Biochemist: How does an antibody hold a charged loop and, beside it, strands mixing hydrophobic and polar side chains? That is the problem at this site on a DUF4430 domain-containing protein from an unclassified Nitratiruptor.

The target is: MALPKMKEGIRQADLANVKSKVTAIRSALQVEKTKNILKGKDPYPDKLDDGTCLFGAIFNGECTPDQTHGGYWREINATTYEAKLKSGDIIRFIYNPSNGTFTCVPTNTSDSLCNNF

The starting antibody Fv is: VH: EVQLVESGGGLEQPGGSLRLSCAGSGFTFSSYPMTWVRQAPGKGLEWVSSISQKGTRIYYADSVKGRFTISRDNSKNTLYLQMNSLRAEDTAVYYCAKIAFVQVGYNAGWIMDVWGQGTTVTVSS VL: DIVMTQSPLSLPVTPGEPASISCRSSQSLRDKGGTSYLDWYLQKSGQSPQLLIYLVSNRASGVPDRFSGSGSGTDFTLKISRVEAEDVGFYYCMQTFQTPYTFGQGTKLEIK

The predicted pose of the binder on its target:
């Protein structure tokens, strides 16, 4: 009984960390929009990585730890990012550079994880 | 109705210059990336250049780098292609196209959803 | 550059019969998440190209369901279940995986 409760608590902690990062990403995108519009530039970057750091394009070059460095996140491509929980669950997000949205997308038949976002 | 209308094509000598225009209507021009695609007589399609919504990201095919310049004036809803140092192999119909972001299920990408009718460029001596 | 190779280049078809067009890329068009970046365009005689299929298998708005796409990685197929007279024209595959974006050489579909 103790081991299943510990695993459930770890999964909920992982999900909470992913939720917090999604909120930060969405807020940072609004800050980028405002900065870039004032400079006459495209409001949103074409990708969220800056070539060196995961999500560096919206966090002033600060690196988010990726999955190979103990973090939750990886870049699939410029518009697709995934978080992987310790449970093995994968949560996919689509970044739309045209409007600055960062949206959880359901996979195949089981998608209740997106309700958290 | 979303429309794109190219103009500025014509006959030019090798080494000469032309400027193509593409006027957009029926959509918020500044919200979409734009593209030029060309088609030589009797040949297939060739991507030439793309430009971001505000013009800060620009891409060219190798065959035109250094000779062609893509630009846009969002206040006039117009896309441009300045073609310098023209060669016979630049002879083609030039199409402009609107790029849209699409999402289906968990897949997403960029498509050329609306095309103009084309303007013809002929380069010959 | 990614070279896109179509087969056949000419495809005469009897009306009502199926048609199949192959497109192969010189390198994989698949990203780390398994999505392949391959689109199909149709250019009818005297007209501009129009989008048929995007991201391998998704029909563009207004495209009849007799058109379908499949494949992944380097090998892709466009199928027409029953060819109609209005389907005549040139079909092009296009990769948008990396610049420079490239088209196949085209397949002419015609009624025999």
């Amino acid at each position: 009984m103790a081991l299943p409760k510990m695993k459930e608590g770890i999964r909920q902690a992982d999900l909470a960390n992913v939720k917090s990062k999604v909120t930060a990403i969405r807020s940072a995108l609004q800050v980028e929009k405002t900065k870039n519009i004032l400079k006459g530039k495209d409001p949103y970057p074409d990708k969220l990585d800056d070539g060196t750091c995961l999500f560096g394009a919206i966090f002033n070059g600060e690196c988010t730890p990726d999955q190979t460095h103990g973090g939750y996140w990886r870049e699939i491509n410029a518009t697709t990012y995934e978080a992987k929980l310790k449970s093995g669950d994968i949560i996919r997000f689509i970044y739309n550079p045209s409007n600055g949205t960062f949206t959880c997308v359901p996979t195949n038949t089981s998608d209740s994880l997106c309700n958290n976002f | 109705e979303v429309q794109l209308v190219e103009s500025g094509g014509g006959l030019e000598q090798p080494g000469g210059s032309l400027r193509l225009s593409c006027a957009g209507s029926g959509f918020t021009f500044s919200s979409y990336p734009m593209t030029w695609v060309r088609q030589a007589p009797g040949k297939g399609l060739e991507w030439v250049s793309s430009i971001s919504q505000k013009g800060t990201r620009i891409y060219y095919a190798d065959s035109v780098k250094g000779r062609f310049t893509i630009s846009r004036d969002n206040s006039k809803n117009t896309l441009y292609l300045q073609m310098n140092s023209l060669r016979a192999e630049d002879t083609a119909v030039y199409y402009c196209a609107k790029i849209a972001f699409v999402q289906v299920g968990y897949n997403a990408g960029w498509i050329m959803d609306v095309w103009g009718q084309g303007t013809t460029v002929t380069v010959s001596s | 550059d990614i070279v896109m190779t179509q087969s056949p280049l000419s495809l005469p078809v009897t009306p009502g019969e199926p048609a199949s067009i192959s497109c192969r890329s010189s390198q994989s068009l698949r990203d780390k998440g398994g999505t392949s970046y391959l689109d199909w365009y149709l250019q009818k005689s005297g007209q501009s190209p129009q989008l048929l299929i995007y991201l391998v298998s998704n029909r563009a708005s207004g495209v009849p369901d007799r058109f379908s796409g499949s494949g992944s990685g380097t090998d892709f197929t466009l199928k027409i279940s029953r060819v109609e007279a209005e389907d005549v024209g040139f079909y092009y595959c296009m990769q948008t995986f990396q610049t420079p974006y490239t088209f196949g050489q085209g397949t002419k579909l015609e009624i025999k």

Structural biologist: All structures and binding changes here are computed, not measured. Numbering is sequential along each chain, and each variant is compared with the best design so far, the reference.

Biochemist: What do heavy F101W and light T35E do?

Structural biologist: They come out behind in the prediction. Heavy Phe101, in CDR-H3, rests against the target's Thr79, Ile94, Asn96 and Pro97, where tryptophan may be too bulky. Light Thr35 only grazes target Arg92. The variant has no reliable pose, so the cause is uncertain.

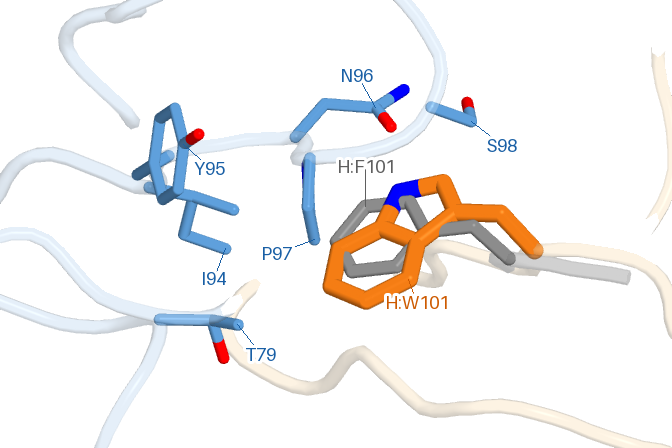
Heavy F101W near target Ile94 and Pro97, with the old side chain gray, the new orange and the target blue. Throughout, dashed lines are the polar contacts of just the one model drawn; only those that persist from model to model count as bonds in the text.

Biochemist: And heavy S52G with heavy T56Y, in CDR-H2?

Structural biologist: The pair is predicted to be deleterious. Both original residues hydrogen-bond to Asp42 in the target's loop. The new arrangement is uncertain, but losing two small hydroxyl side chains around a carboxylate is a plausible cost.

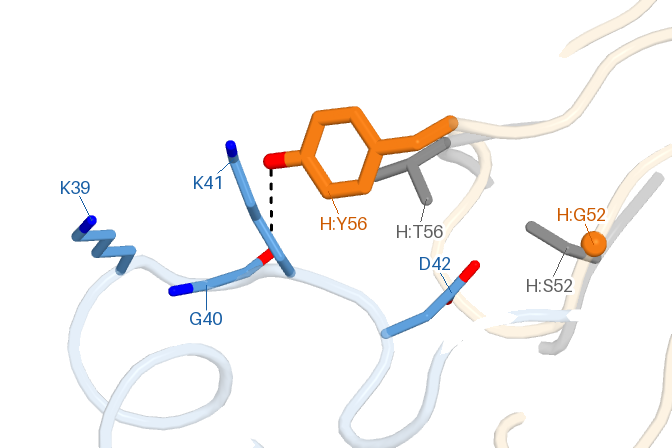
Heavy S52G and T56Y beside target Lys41 and Asp42.

Biochemist: What about heavy K54S with light D31Y?

Structural biologist: That is predicted to be neutral, so the reference stays. Heavy Ser54 keeps lysine's backbone hydrogen bond to target Asp42 and bonds further with it, but loses target Pro43. Light Tyr31, in CDR-L1, trades a hydrogen bond to target Asn77 for one to Glu75, with which light Lys32 now forms a salt bridge. Gains and losses may cancel.

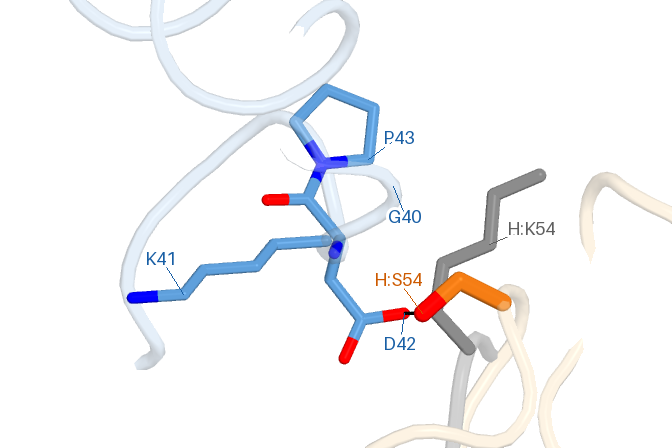
Heavy K54S beside target Lys41, Asp42 and Pro43.

Biochemist: Suppose heavy K54S comes with light K32R instead?

Structural biologist: This variant comes out ahead in the prediction and becomes the reference. Heavy Ser54 again adds hydrogen bonding to target Asp42. Light Arg32, like the lysine, bonds to the backbone of target Glu75 and leans on Ile76. The serine's partner mutation seems to matter, but neither change is seen alone.

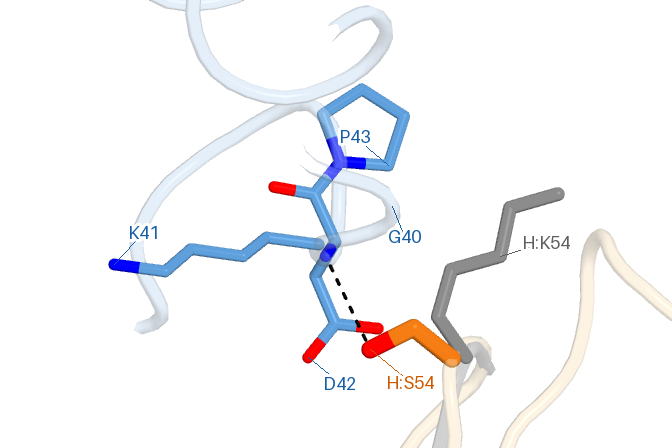
Heavy K54S with the target loop from Gly40 to Pro43.

Biochemist: How do heavy T56S and light D31L fare?

Structural biologist: They are predicted to diminish binding sharply. In the reference, heavy Thr56 hydrogen-bonds to target Asp42, and light Asp31 to target Asn77. Serine retains a hydroxyl, whereas leucine's side chain cannot hydrogen-bond. That might matter, though the variant cannot be placed reliably.

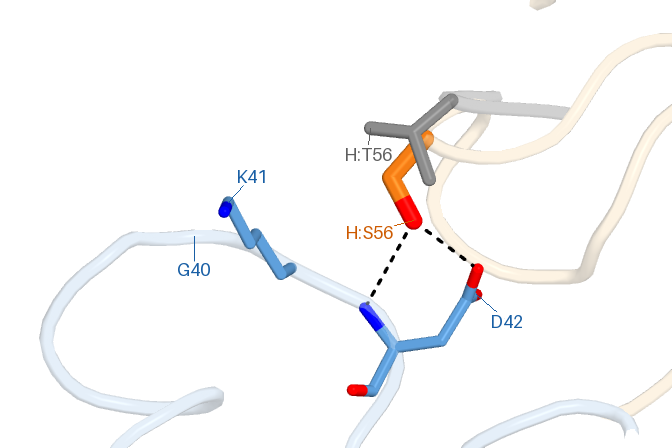
Heavy T56S near target Gly40, Lys41 and Asp42.

Biochemist: And heavy Q53Y with light Y37N?

Structural biologist: The prediction puts them far behind. Heavy Gln53 bonds through its backbone to target Asp42, and light Tyr37 hydrogen-bonds to target Asn77. Without a trustworthy pose, I can only suggest that the shorter light side chain cannot reach, or that the new ring disturbs CDR-H2.

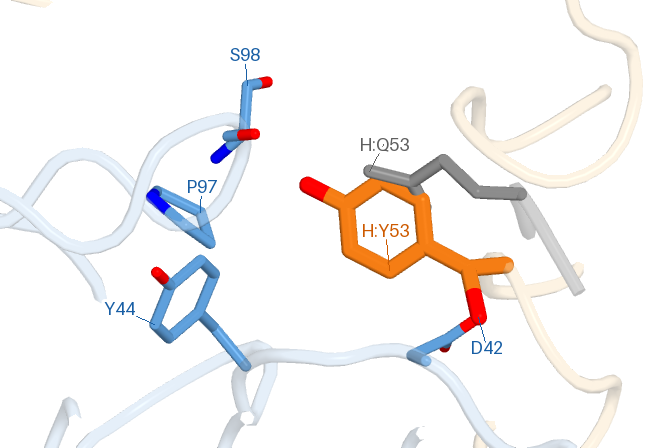
Heavy Q53Y among target Asp42, Tyr44, Pro97 and Ser98.

Biochemist: What happens with heavy F101I and light D31E?

Structural biologist: They are predicted to be severely damaging. Isoleucine removes the flat ring lying against target Ile94 and Pro97. Glutamate keeps the charge, but its length could spoil the bond to target Asn77. Both are inferences, since the new contacts are unresolved.

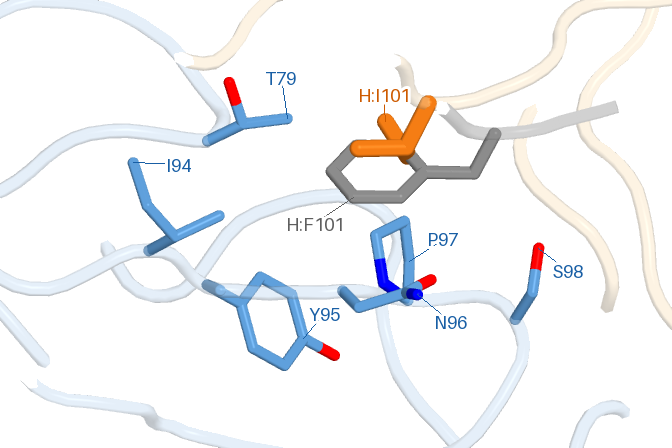
Heavy F101I facing target Thr79, Ile94, Asn96 and Pro97.

Biochemist: What of heavy S54F with heavy W110Y?

Structural biologist: Together they are predicted to boost binding, and both enter the reference. Heavy Phe54 gives up serine's extra hydrogen bonds, keeps the backbone bond to target Asp42 and regains contact with Pro43. Heavy Thr56 engages that aspartate more fully, while heavy Gln53 loses its bond to it. In CDR-H3, heavy Tyr110 covers target Pro97 as tryptophan does. Packing along the loop may outweigh the lost bonds, but either mutation could be responsible.

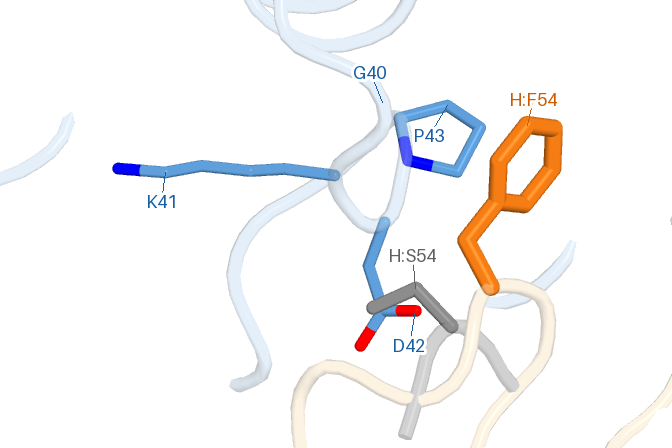
Heavy S54F alongside target Lys41, Asp42 and Pro43.

Biochemist: And heavy S31L plus heavy A108V?

Structural biologist: That variant falls far behind in the prediction. Heavy Ser31, in CDR-H1, only brushes target Ser98, while heavy Ala108 sits against target Ile94. A branched valine may not fit there, although no dependable pose shows this.

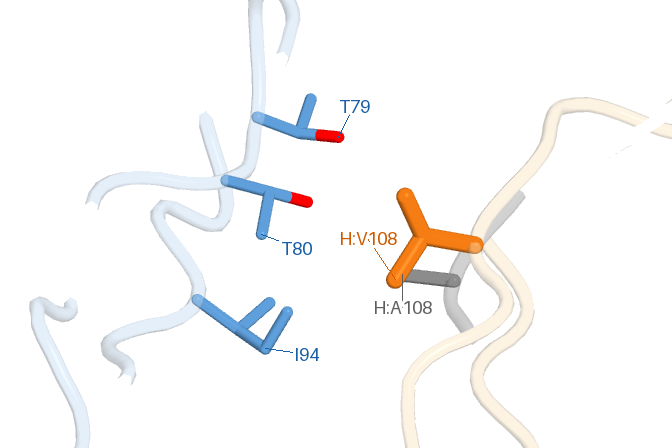
Heavy A108V near target Thr79, Thr80 and Ile94.

Biochemist: How about heavy Y106D with heavy A108T?

Structural biologist: A strongly deleterious effect is predicted. Heavy Tyr106 lies against target Arg92 and Thr107. Aspartate might seem to suit an arginine, but it sacrifices the ring's surface, and threonine again puts a branch beside target Ile94. Where either ends up is unclear.

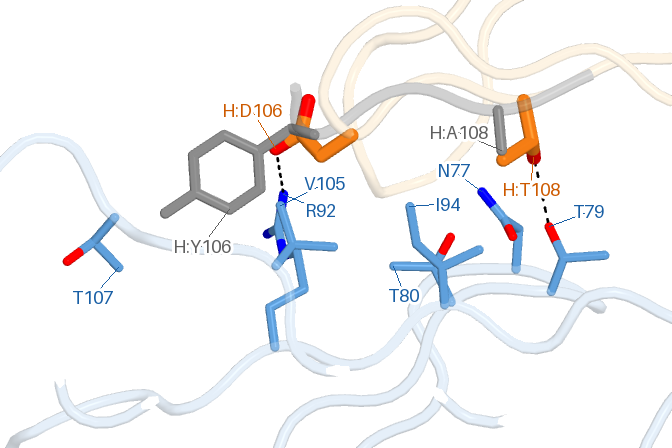
Heavy Y106D and A108T with target Arg92, Ile94 and Thr107.

Biochemist: What do heavy T56G and heavy Q103L give?

Structural biologist: They are predicted to diminish binding. Heavy Leu103 keeps glutamine's contact with target Ile94 and adds Val105, and heavy Gln53 regains its bond to target Asp42. However, heavy Gly56 offers that aspartate only a backbone bond, losing threonine's side-chain bonding and packing. That loss may outweigh the gains.

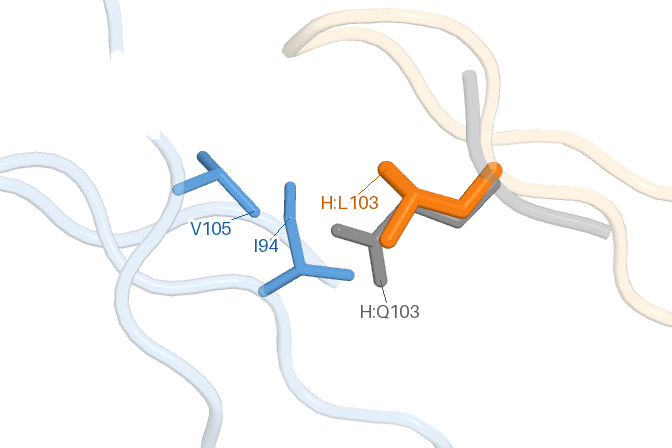
Heavy Q103L beside target Ile94 and Val105.

Biochemist: And heavy F101S with heavy A108W?

Structural biologist: They come out far behind in the prediction, with no reliable placement. Both original residues touch target Ile94. Serine probably leaves a gap in place of the ring, while tryptophan may overfill alanine's space.

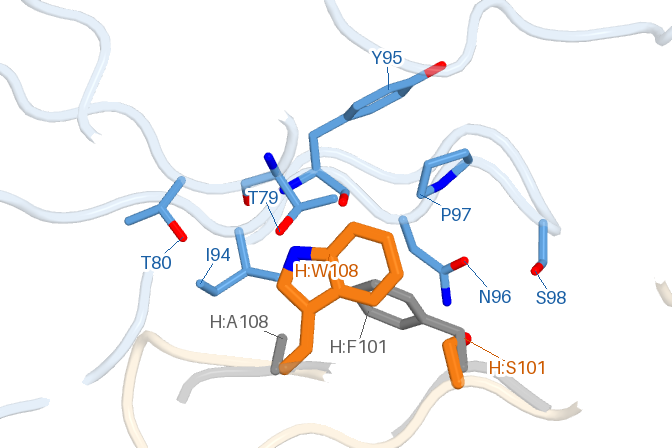
Heavy F101S and A108W laid onto the earlier design's pose, near target Thr79, Ile94 and Pro97.

Biochemist: What about heavy R57Q with heavy F101I?

Structural biologist: This is predicted to be highly damaging. Neutral glutamine cannot keep heavy Arg57's salt bridge to target Asp46, and the ring against target Ile94 and Pro97 is again gone. The variant's geometry is uncertain, and either loss could dominate.

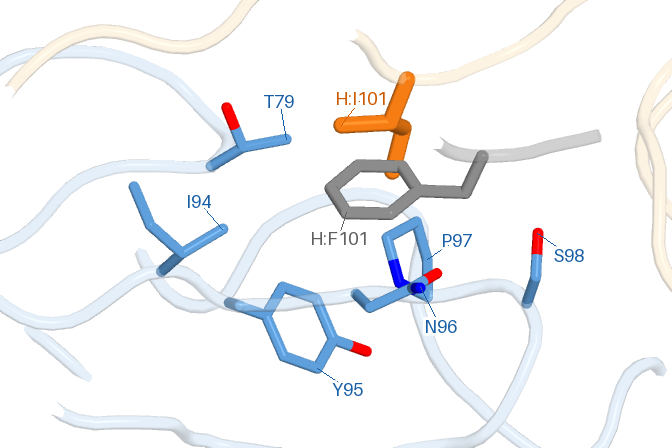
Heavy F101I near target Ile94, Asn96 and Pro97.

Biochemist: And heavy P33D with light T96S?

Structural biologist: They are predicted to be beneficial and are carried forward. These positions, in CDR-H1 and CDR-L3, make no consistent target contact before or after. Elsewhere, heavy Gln53 gains a hydrogen bond to the backbone of target Ser98, and the backbone of heavy Gly55 bonds to target Asp42. The loops may settle differently, but direct contacts do not explain the result.

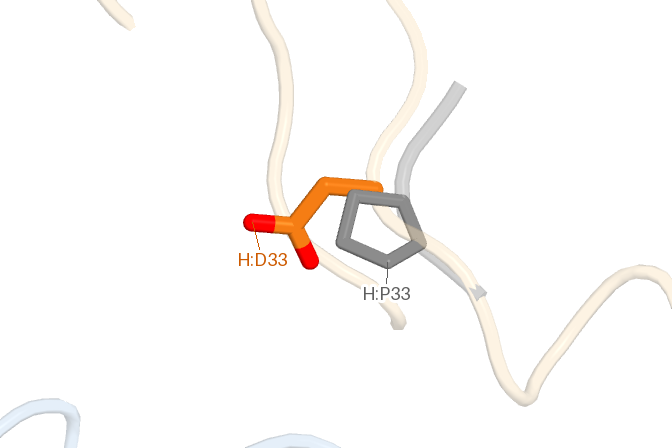
Heavy P33D, with no target residue close enough to draw.

Biochemist: Which design is best overall?

Structural biologist: The one carrying heavy P33D, K54F and W110Y with light K32R and T96S. It comes out far ahead of the start in the prediction, with a confidently modelled interface.

Its sequence is: VH: EVQLVESGGGLEQPGGSLRLSCAGSGFTFSSYDMTWVRQAPGKGLEWVSSISQFGTRIYYADSVKGRFTISRDNSKNTLYLQMNSLRAEDTAVYYCAKIAFVQVGYNAGYIMDVWGQGTTVTVSS VL: DIVMTQSPLSLPVTPGEPASISCRSSQSLRDRGGTSYLDWYLQKSGQSPQLLIYLVSNRASGVPDRFSGSGSGTDFTLKISRVEAEDVGFYYCMQSFQTPYTFGQGTKLEIK

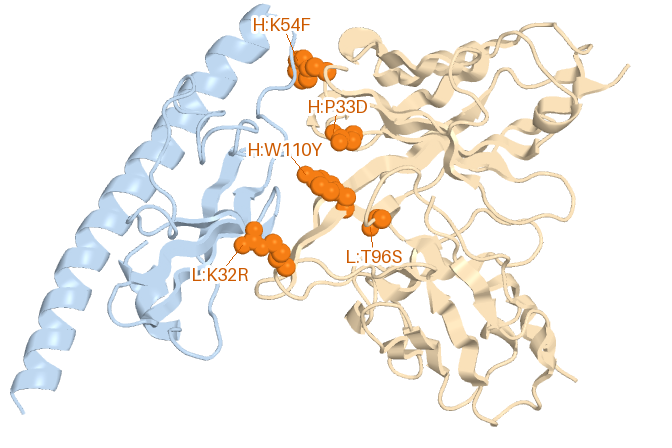
The final complex, with the target pale blue, the binder pale orange and the changed side chains as orange spheres.

Biochemist: So what does this target want from a binder?

Structural biologist: The predictions favor surrounding target Asp42 with hydrogen bonds from heavy Ser52, heavy Thr56 and the CDR-H2 backbone, with heavy Phe54 covering the loop and heavy Arg57 pairing with target Asp42 and Asp46. Around target Ile94 and Pro97, they favor phenylalanine at heavy 101, a small alanine at heavy 108 and an aromatic at heavy 110. Heavy Tyr106 supplies a ring for target Arg92, and light Asp31 a polar partner for target Asn77. Light Arg32 is less certain, since it ends up near the like-charged target Arg74.

Because the mutations come in pairs, individual blame is tentative. Still, the predictions argue against replacing heavy Phe101, enlarging heavy Ala108, or removing the hydroxyls at heavy 52 and 56.